# A minibinder against an AsnC family transcriptional regulator

The target was an AsnC family transcriptional regulator.

Target sequence: MLDDTDRRILRQFQAAPDLPGAELAERAGVTASTLARRLAAMREKGVLRGTRGVIHWPALGYELEVSLRVTLDKTAPRAFDEFIDAARKVPEVIEIQTFLGSIDVRLAVIARDLAHYQQLYRGQILPLPHISDIEALMHVALVRSDETVPL

Starting binder sequence: MKKRKELYEVRMRIRPSNPSKQSDEDIDRMFEELAEAIEEAMRTGEPQTAEFESENMSAFLEASPKEVEEE

Structure prediction before any mutation:
Amino acid sequence: MLDDTDRRILRQFQAAPDLPGAELAERAGVTASTLARRLAAMREKGVLRGTRGVIHWPALGYELEVSLRVTLDKTAPRAFDEFIDAARKVPEVIEIQTFLGSIDVRLAVIARDLAHYQQLYRGQILPLPHISDIEALMHVALVRSDETVPL
Amino acid sequence: MKKRKELYEVRMRIRPSNPSKQSDEDIDRMFEELAEAIEEAMRTGEPQTAEFESENMSAFLEASPKEVEEE
């Protein structure tokens, strides 16, 4: 169970995970050694699952983000598990969400462009098991030179 | 000279009737129809739709212009 000290630490850690430990400890009202010990204990218990880097994908040439809404054929008893396990193996799938309702799973998929998404659809998305229906929503950005001469 | 970024919303609703049997040719044709719809939407400034049908899937494709984003 988390106590008040643990909660103070988590509030500061969540707000600014990049701060040096001494600064986090100061903001949480604890010593640096207390901070380190409490964070380690929370990691051990699975309360703090980790940290991750957040990358601006367009800077790496991924100009297309596709939201795939998937309905599964749920007559198979392990449809969700098998679909999710397969989807986790696709590098371009950066997020998987499950739902209760008409949509079963949403995937966030990144691609360089529409041609790359076509390759991903063929080779990686379509082979995913138990698909009954797919709806893709994407925003396509096209860059044009604005230089024109009226004639 | 400024480059202008045009944003288009694309919706593809695909109902695979035989997912394991979709051919590369059908997929290529579907995406070509989509690319044509995007190009036409960009040229006209009006929403474009297309319907694609094959033995193993059907699809509804929609490309809609969005507000121009400045860089």
């Amino acid at each position: 169970m988390l106590d008040d000290t643990d909660r103070r630490i988590l509030r500061q850690f969540q707000a600014a995970p990049d701060l040096p430990g001494a600064e986090l400890a100061e903001r949480a009202g604890v010593t640096a050694s207390t901070l380190a010990r409490r964070l380690a204990a929370m990691r051990e218990k699975g309360v703090l699952r980790g940290t991750r880097g957040v990358i601006h994908w367009p800077a790496l040439g991924y100009e297309l983000e596709v939201s795939l809404r998937v309905t599964l054929d749920k007559t198979a008893p392990r449809a969700f598990d098998e679909f999710i396990d397969a989807a986790r193996k696709v590098p371009e799938v950066i997020e998987i969400q499950t739902f209760l309702g008409s949509i079963d799973v949403r995937l966030a998929v990144i691609a360089r462009d529409l041609a790359h998404y076509q390759q991903l659809y063929r080779g990686q998305i379509l082979p995913l098991p138990h698909i009954s229906d797919i709806e893709a929503l994407m925003h396509v950005a096209l860059v044009r030179s604005d230089e024109t001469v009226p004639l | 000279m400024k480059k202008r970024k045009e944003l288009y919303e694309v919706r593809m609703r695909i109902r695979p009737s035989n997912p394991s049997k979709q051919s590369d040719e059908d997929i290529d044709r579907m995406f070509e129809e989509l690319a044509e719809a995007i190009e036409e939407a960009m040229r006209t400034g009006e929403p474009q739709t297309a319907e694609f049908e094959s033995e193993n899937m059907s699809a509804f494709l929609e490309a809609s212009p969005k507000e121009v984003e400045e860089e």

All structures and binding effects here were computed, and experiments might show something different.

## The binder's first strand and nearby loops

The first mutation, Leu7Val, made for an essentially unchanged binder in the prediction. On the binder's first strand, leucine and valine both rested against target His139 and Ala141, suggesting that the shorter side chain sufficed. The starting design remained the current lead.

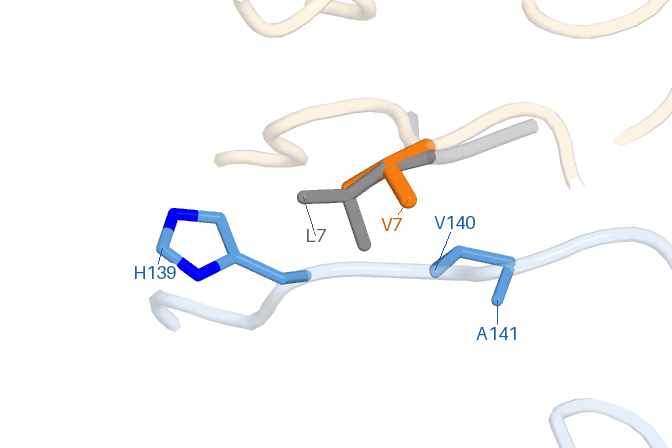
Leu7Val beside target His139, Val140 and Ala141, with the old side chain gray, the new one orange and target residues blue. Throughout, dashed lines are the polar contacts of just the one model drawn; the text goes by what most predictions agree on, which may be fewer bonds.

With Lys3Trp and Pro19Ile in place, predicted binding was about the same as for the current lead, and neither was kept. Ile19 settled against target Leu126 and Ile131, which proline had only grazed. Trp3, however, lost lysine's contact with target Val143, and backbone hydrogen bonds to target Leu142 and Arg144 disappeared. Gains and losses may have cancelled.

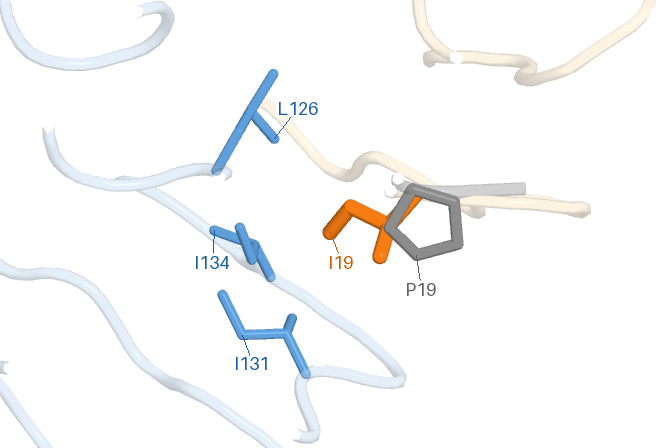
Pro19Ile with target Leu126, Ile131 and Ile134.

## The binder's first helix

The Met1Asn and Phe31Gln mutant was predicted to bind far less tightly than the current lead. Met1 had touched target Glu147, while Phe31 had nestled among target Leu114, Tyr117, Gln118 and Tyr121. The mutant could not be placed reliably. Replacing an aromatic ring with a polar amide in this largely hydrophobic patch was the likelier cause, although it was not tested alone.

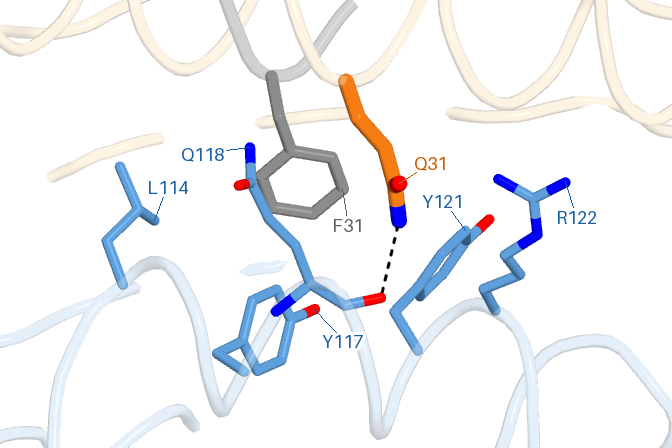
Phe31Gln with target Leu114, Tyr117, Gln118 and Tyr121.

Our model estimated that Lys2Leu with Ile27Met diminished binding. Lys2 had only brushed target Asp146, whereas Ile27 had lain against target Tyr121 and Arg122. Flexible methionine may have fitted there less well than branched isoleucine, but no trustworthy complex emerged to show it.

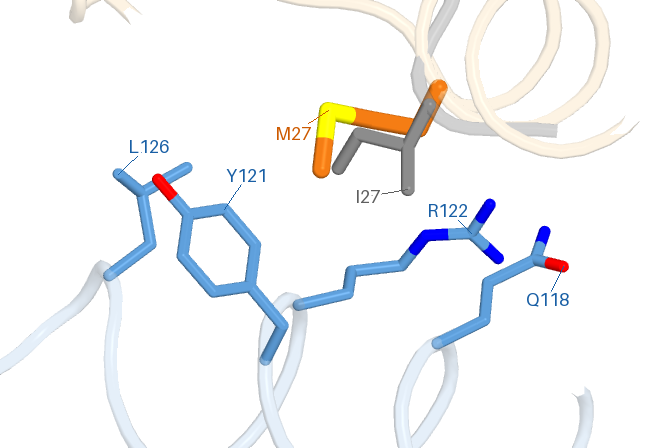
Ile27Met with target Gln118, Tyr121, Arg122 and Leu126.

## Along the paired strands

Against the target, Arg15His made for a better predicted binder and became the current lead. Arginine had formed a salt bridge with target Asp133; histidine hydrogen-bonded to that residue and packed against it. A compact polar ring apparently suited this strand position better than a long, charged chain.

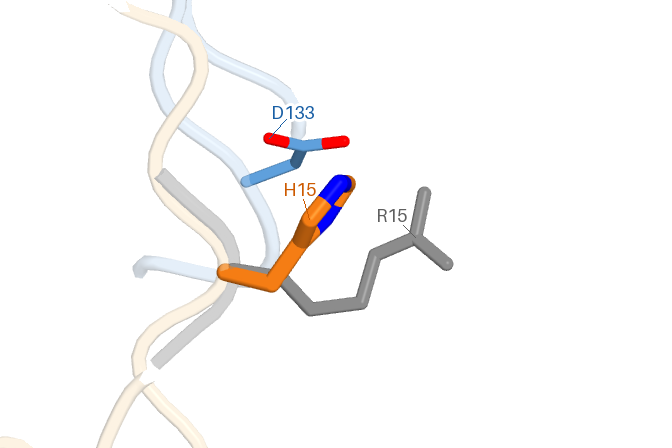
Arg15His beside target Asp133.

With Glu9Asn and Lys66Leu in place, modelled binding was weaker than for the current lead. Asn9 still touched target Leu137 but lost glutamate's packing and hydrogen bond with target His139, perhaps for lack of reach. Loop residue 66 lost its faint contact with the same histidine. Binder residues 2 to 4 also gave up contacts with target Val143, Arg144 and Asp146.

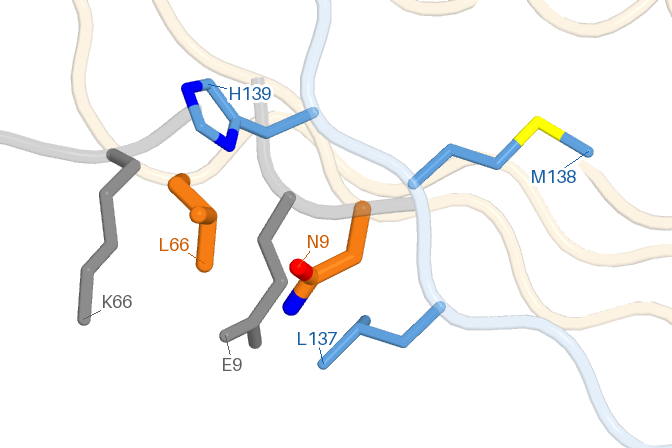
Glu9Asn and Lys66Leu with target Leu137, Met138 and His139.

The Leu7Phe and Met12Glu mutant was expected to bind less tightly than the current lead. Phe7 added contact with target Val140, and Glu12 packed against target Ala136 while keeping its backbone bond there. Yet binder residues 2 to 4 again lost contacts. That loosening, or the cost of placing a carboxylate in nonpolar surroundings, may have outweighed the added packing.

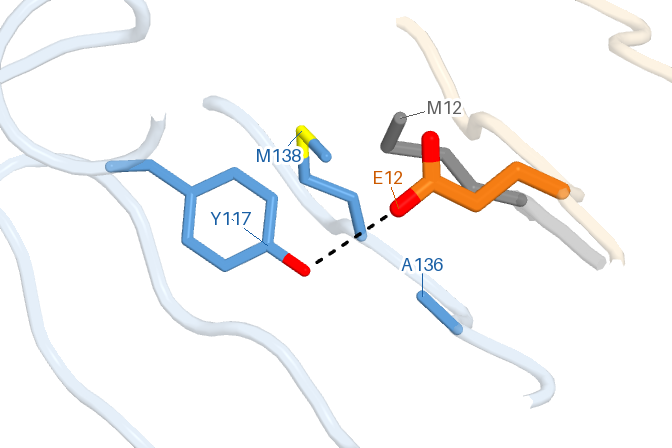
Met12Glu with target Tyr117, Ala136 and Met138.

Our model estimated that Glu6Leu with Ile27Met greatly diminished binding, and it found no dependable bound arrangement. Leucine could not reproduce the salt bridge from Glu6 to target Arg144, and methionine again replaced the isoleucine beside target Tyr121 and Arg122. The steeper fall than in the earlier Ile27Met mutant hinted that Glu6 mattered.

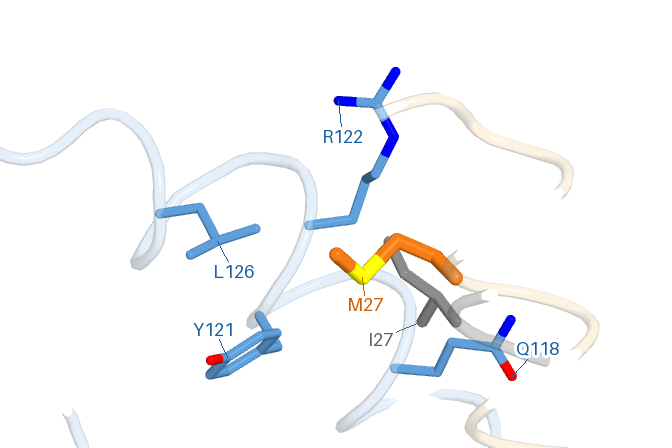
Ile27Met near target Gln118, Tyr121, Arg122 and Leu126.

Arg13Met made for a worse binder in the prediction. Both side chains lay against target Glu135, but methionine offered no positive charge to complement it, a plausible reason for the decline. Farther away, the binder lost contacts with target Leu142, Val143 and Asp146.

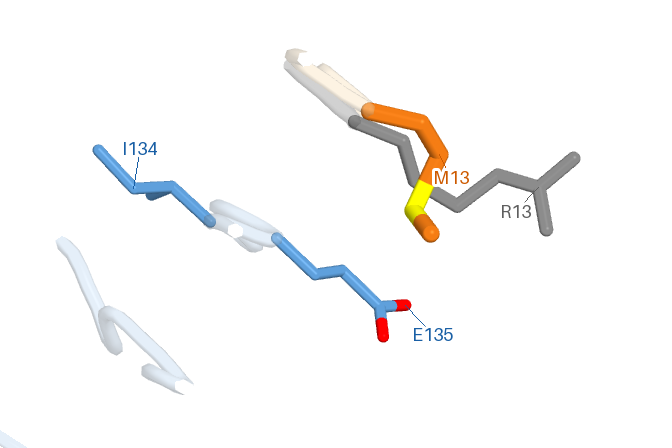
Arg13Met with target Ile134 and Glu135.

With Tyr8Trp in place, computed binding was weaker than for the current lead. The backbone bond to target Val140 survived, but packing against target Leu142 was lost, as was the hydrogen bond from binder Glu9 to target His139. The larger indole probably could not sit where tyrosine's ring had.

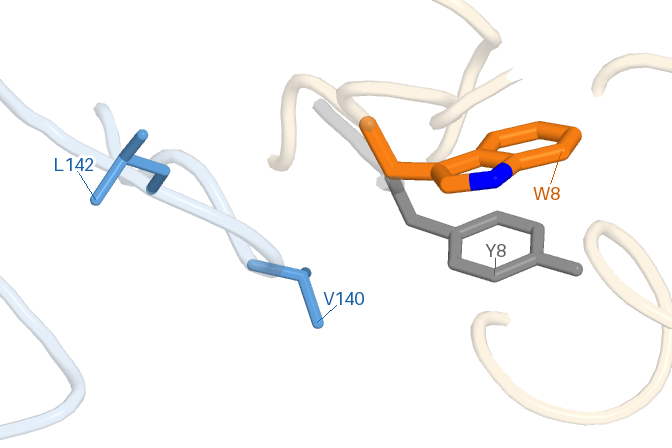
Tyr8Trp with target Val140 and Leu142.

## Contacts across strand and helix

The Met1Ser and Ala35Arg mutant was predicted to bind more tightly and became the current lead. Ser1, like methionine before it, only skimmed target Ser145 and Glu147. On the helix, Arg35 reached a hydrogen bond with target Gln118, where alanine had made no lasting contact. That bond offered the simplest explanation, though neither mutation was tried separately.

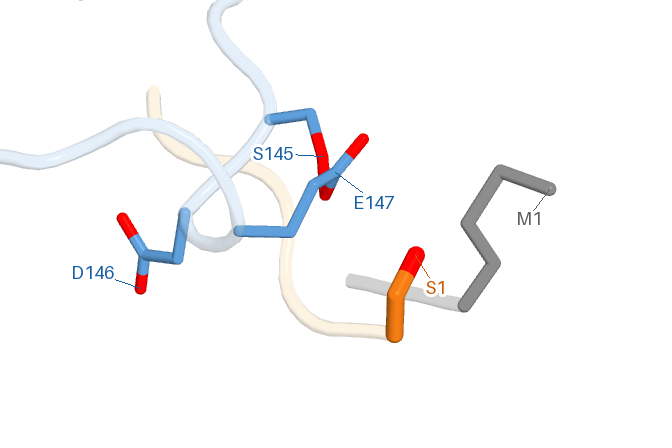
Met1Ser with target Ser145, Asp146 and Glu147.

Our model estimated that Tyr8Phe with Ile14Val boosted binding, and both were carried forward. Phe8 preserved the backbone bond to target Val140 and the packing against target Leu142, so the hydroxyl seemed unnecessary. Val14 kept its backbone bond to target Ile134 but no longer reached target Tyr121. Binder Ile38 newly met target Leu142, suggesting that the two trimmed side chains allowed a closer fit.

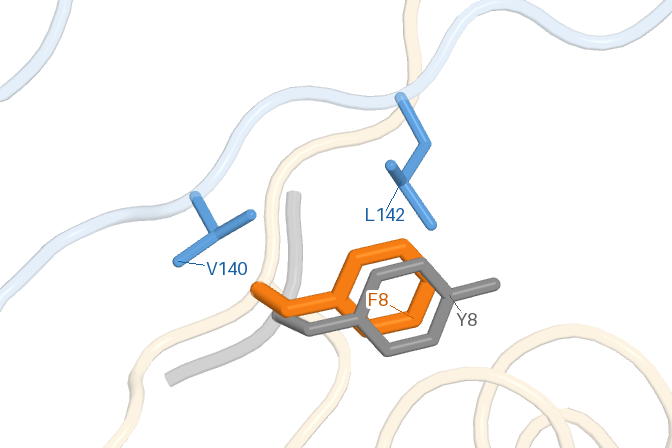
Tyr8Phe with target Val140 and Leu142.

Against the target, His15Asn with Arg35Gly made for a worse predicted binder. Asn15 retained a hydrogen bond to target Asp133, but Gly35 lost the one to target Gln118, and glycine may also have destabilized the helix. A restored bond between binder Glu9 and target His139 did not make up the difference.

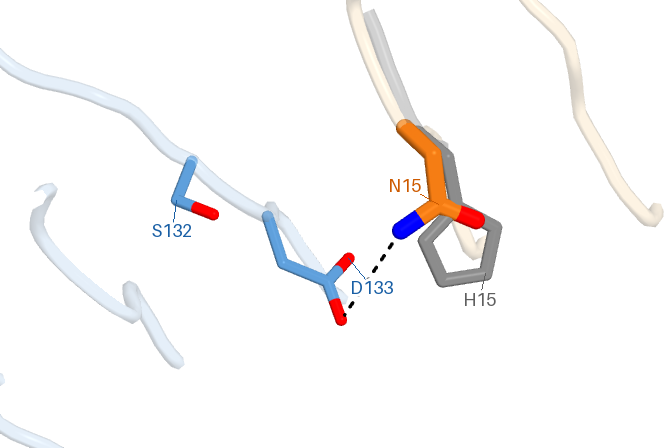
His15Asn with target Ser132 and Asp133.

With Glu6Lys and Asp24Ile in place, predicted binding was far weaker than for the current lead. Each mutation removed a salt bridge: Glu6 had paired with target Arg144, and Asp24 with target Arg122. Ile24 still leaned on its arginine, whereas Lys6 lost contact with its own and brought a like charge nearby, possibly the more damaging change. Some packing against target Val140 and Leu142 was lost elsewhere.

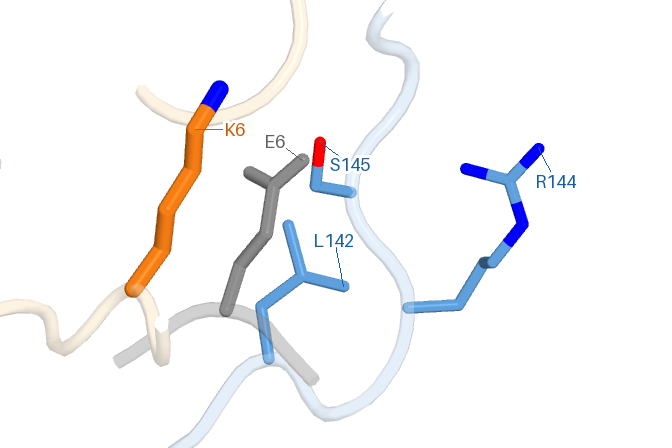
Glu6Lys with target Leu142, Arg144 and Ser145.

The Met12Ile and Phe31Lys mutant was computed to bind far less tightly than the current lead, and its placement was uncertain. Met12 had bonded to target Ala136 through its backbone, as isoleucine in principle could. Lys31, however, put a charge in place of the ring that had lain among target Leu114, Tyr117, Gln118 and Tyr121. Phe31 was thus implicated again, without being isolated.

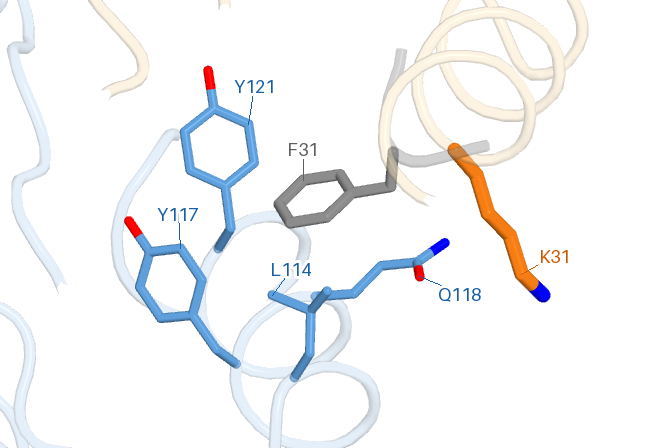
Phe31Lys, laid onto the earlier design's pose, with target Leu114, Tyr117, Gln118 and Tyr121.

## Around target Ser132 and Glu135

Our model estimated that Arg13Lys with Pro16Val boosted binding, and this mutant became the current lead. Lys13 conserved both the positive charge and the contact with target Glu135. Pro16 had made only glancing contacts, whereas Val16 packed against target Leu126 and formed a backbone hydrogen bond with target Ser132. Valine, with its preference for strands and a backbone NH that proline lacks, may have helped by extending the pairing.

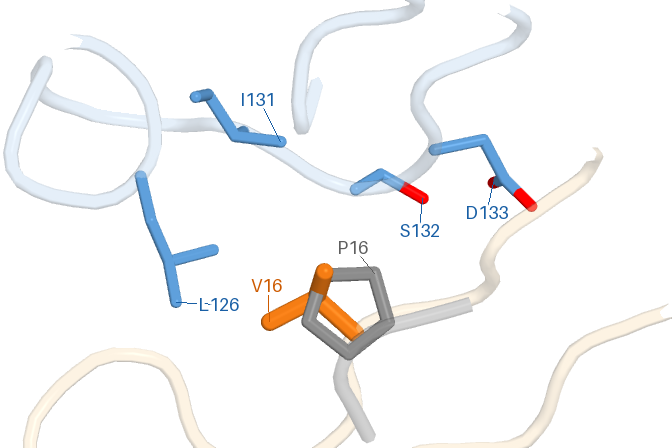
Pro16Val with target Leu126, Ile131, Ser132 and Asp133.

Lys5Arg with Arg11Val made for a worse binder in the model. Position 5 stayed at the fringe, near target Leu142. Val11 gave up arginine's salt bridge to target Glu135 and scarcely reached the target, while binder Lys2 stopped packing against target Asp146. The contacts did not establish which change was responsible.

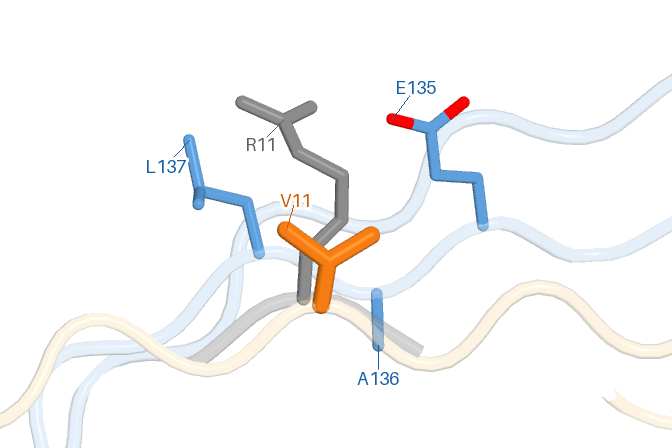
Arg11Val with target Glu135, Ala136 and Leu137.

With Arg11Val and Asp24Pro in place, predicted binding was about the same as for the current lead, which was retained. The salt bridges to target Glu135 and Arg122 from these positions both vanished, so neither seemed essential, and their loss alone was an unlikely explanation for the earlier declines. Proline, often well tolerated at the start of a helix, may have compensated, but the contacts showed no offsetting gain.

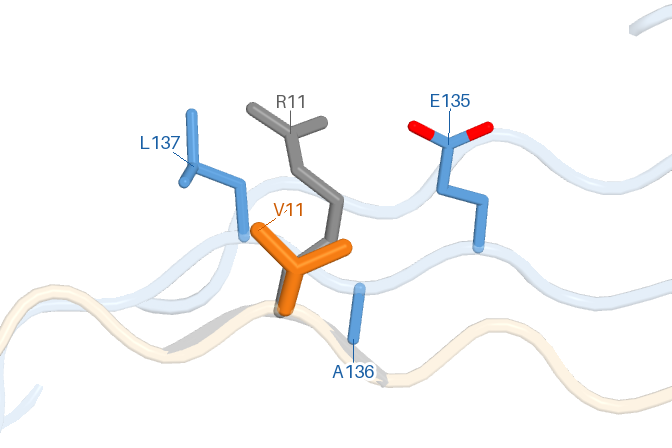
Arg11Val near target Glu135, Ala136 and Leu137.

## The interface as a whole

The best design carried Met1Ser, Tyr8Phe, Arg13Lys, Ile14Val, Arg15His, Pro16Val and Ala35Arg. It was predicted to bind far better than the starting design, with a confidently modelled interface.

Final sequence: SKKRKELFEVRMKVHVSNPSKQSDEDIDRMFEELREAIEEAMRTGEPQTAEFESENMSAFLEASPKEVEEE

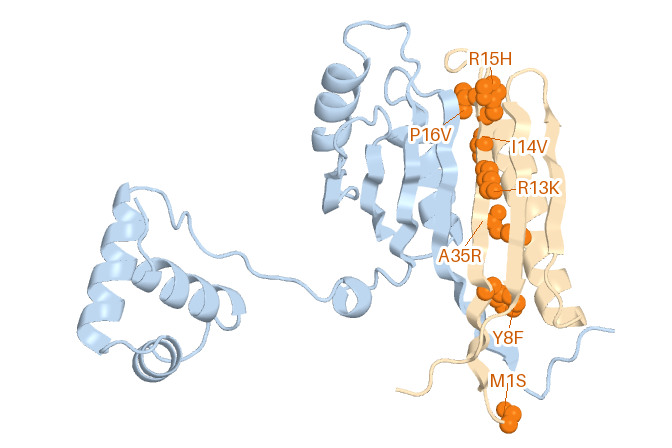
The final complex, with the target pale blue, the binder pale orange and side chains that differ from the start as orange spheres.

The predictions favored a binder strand paired backbone to backbone with target residues from Ser132 to Asp146. Along the binder, they preferred an acid at position 6 for target Arg144, a single aromatic ring at 8 for target Leu142, glutamate at 9 for target His139, a positive charge at 13 for target Glu135, histidine at 15 for target Asp133, and a strand-forming hydrophobic residue at 16 for target Leu126.

On the binder's helix, they favored phenylalanine at 31 among target Leu114, Tyr117 and Tyr121, isoleucine at 27 beside target Tyr121, and a long hydrogen-bond donor at 35 for target Gln118. Of these preferences, only those at 8, 13 and 15 had support from single mutations; the rest were inferred from pairs. The changes to avoid, on this evidence, were a polar or charged residue at 31, loss of the acid at 6, tryptophan at 8, an acid at 12, loss of the charge at 13 and glycine at 35.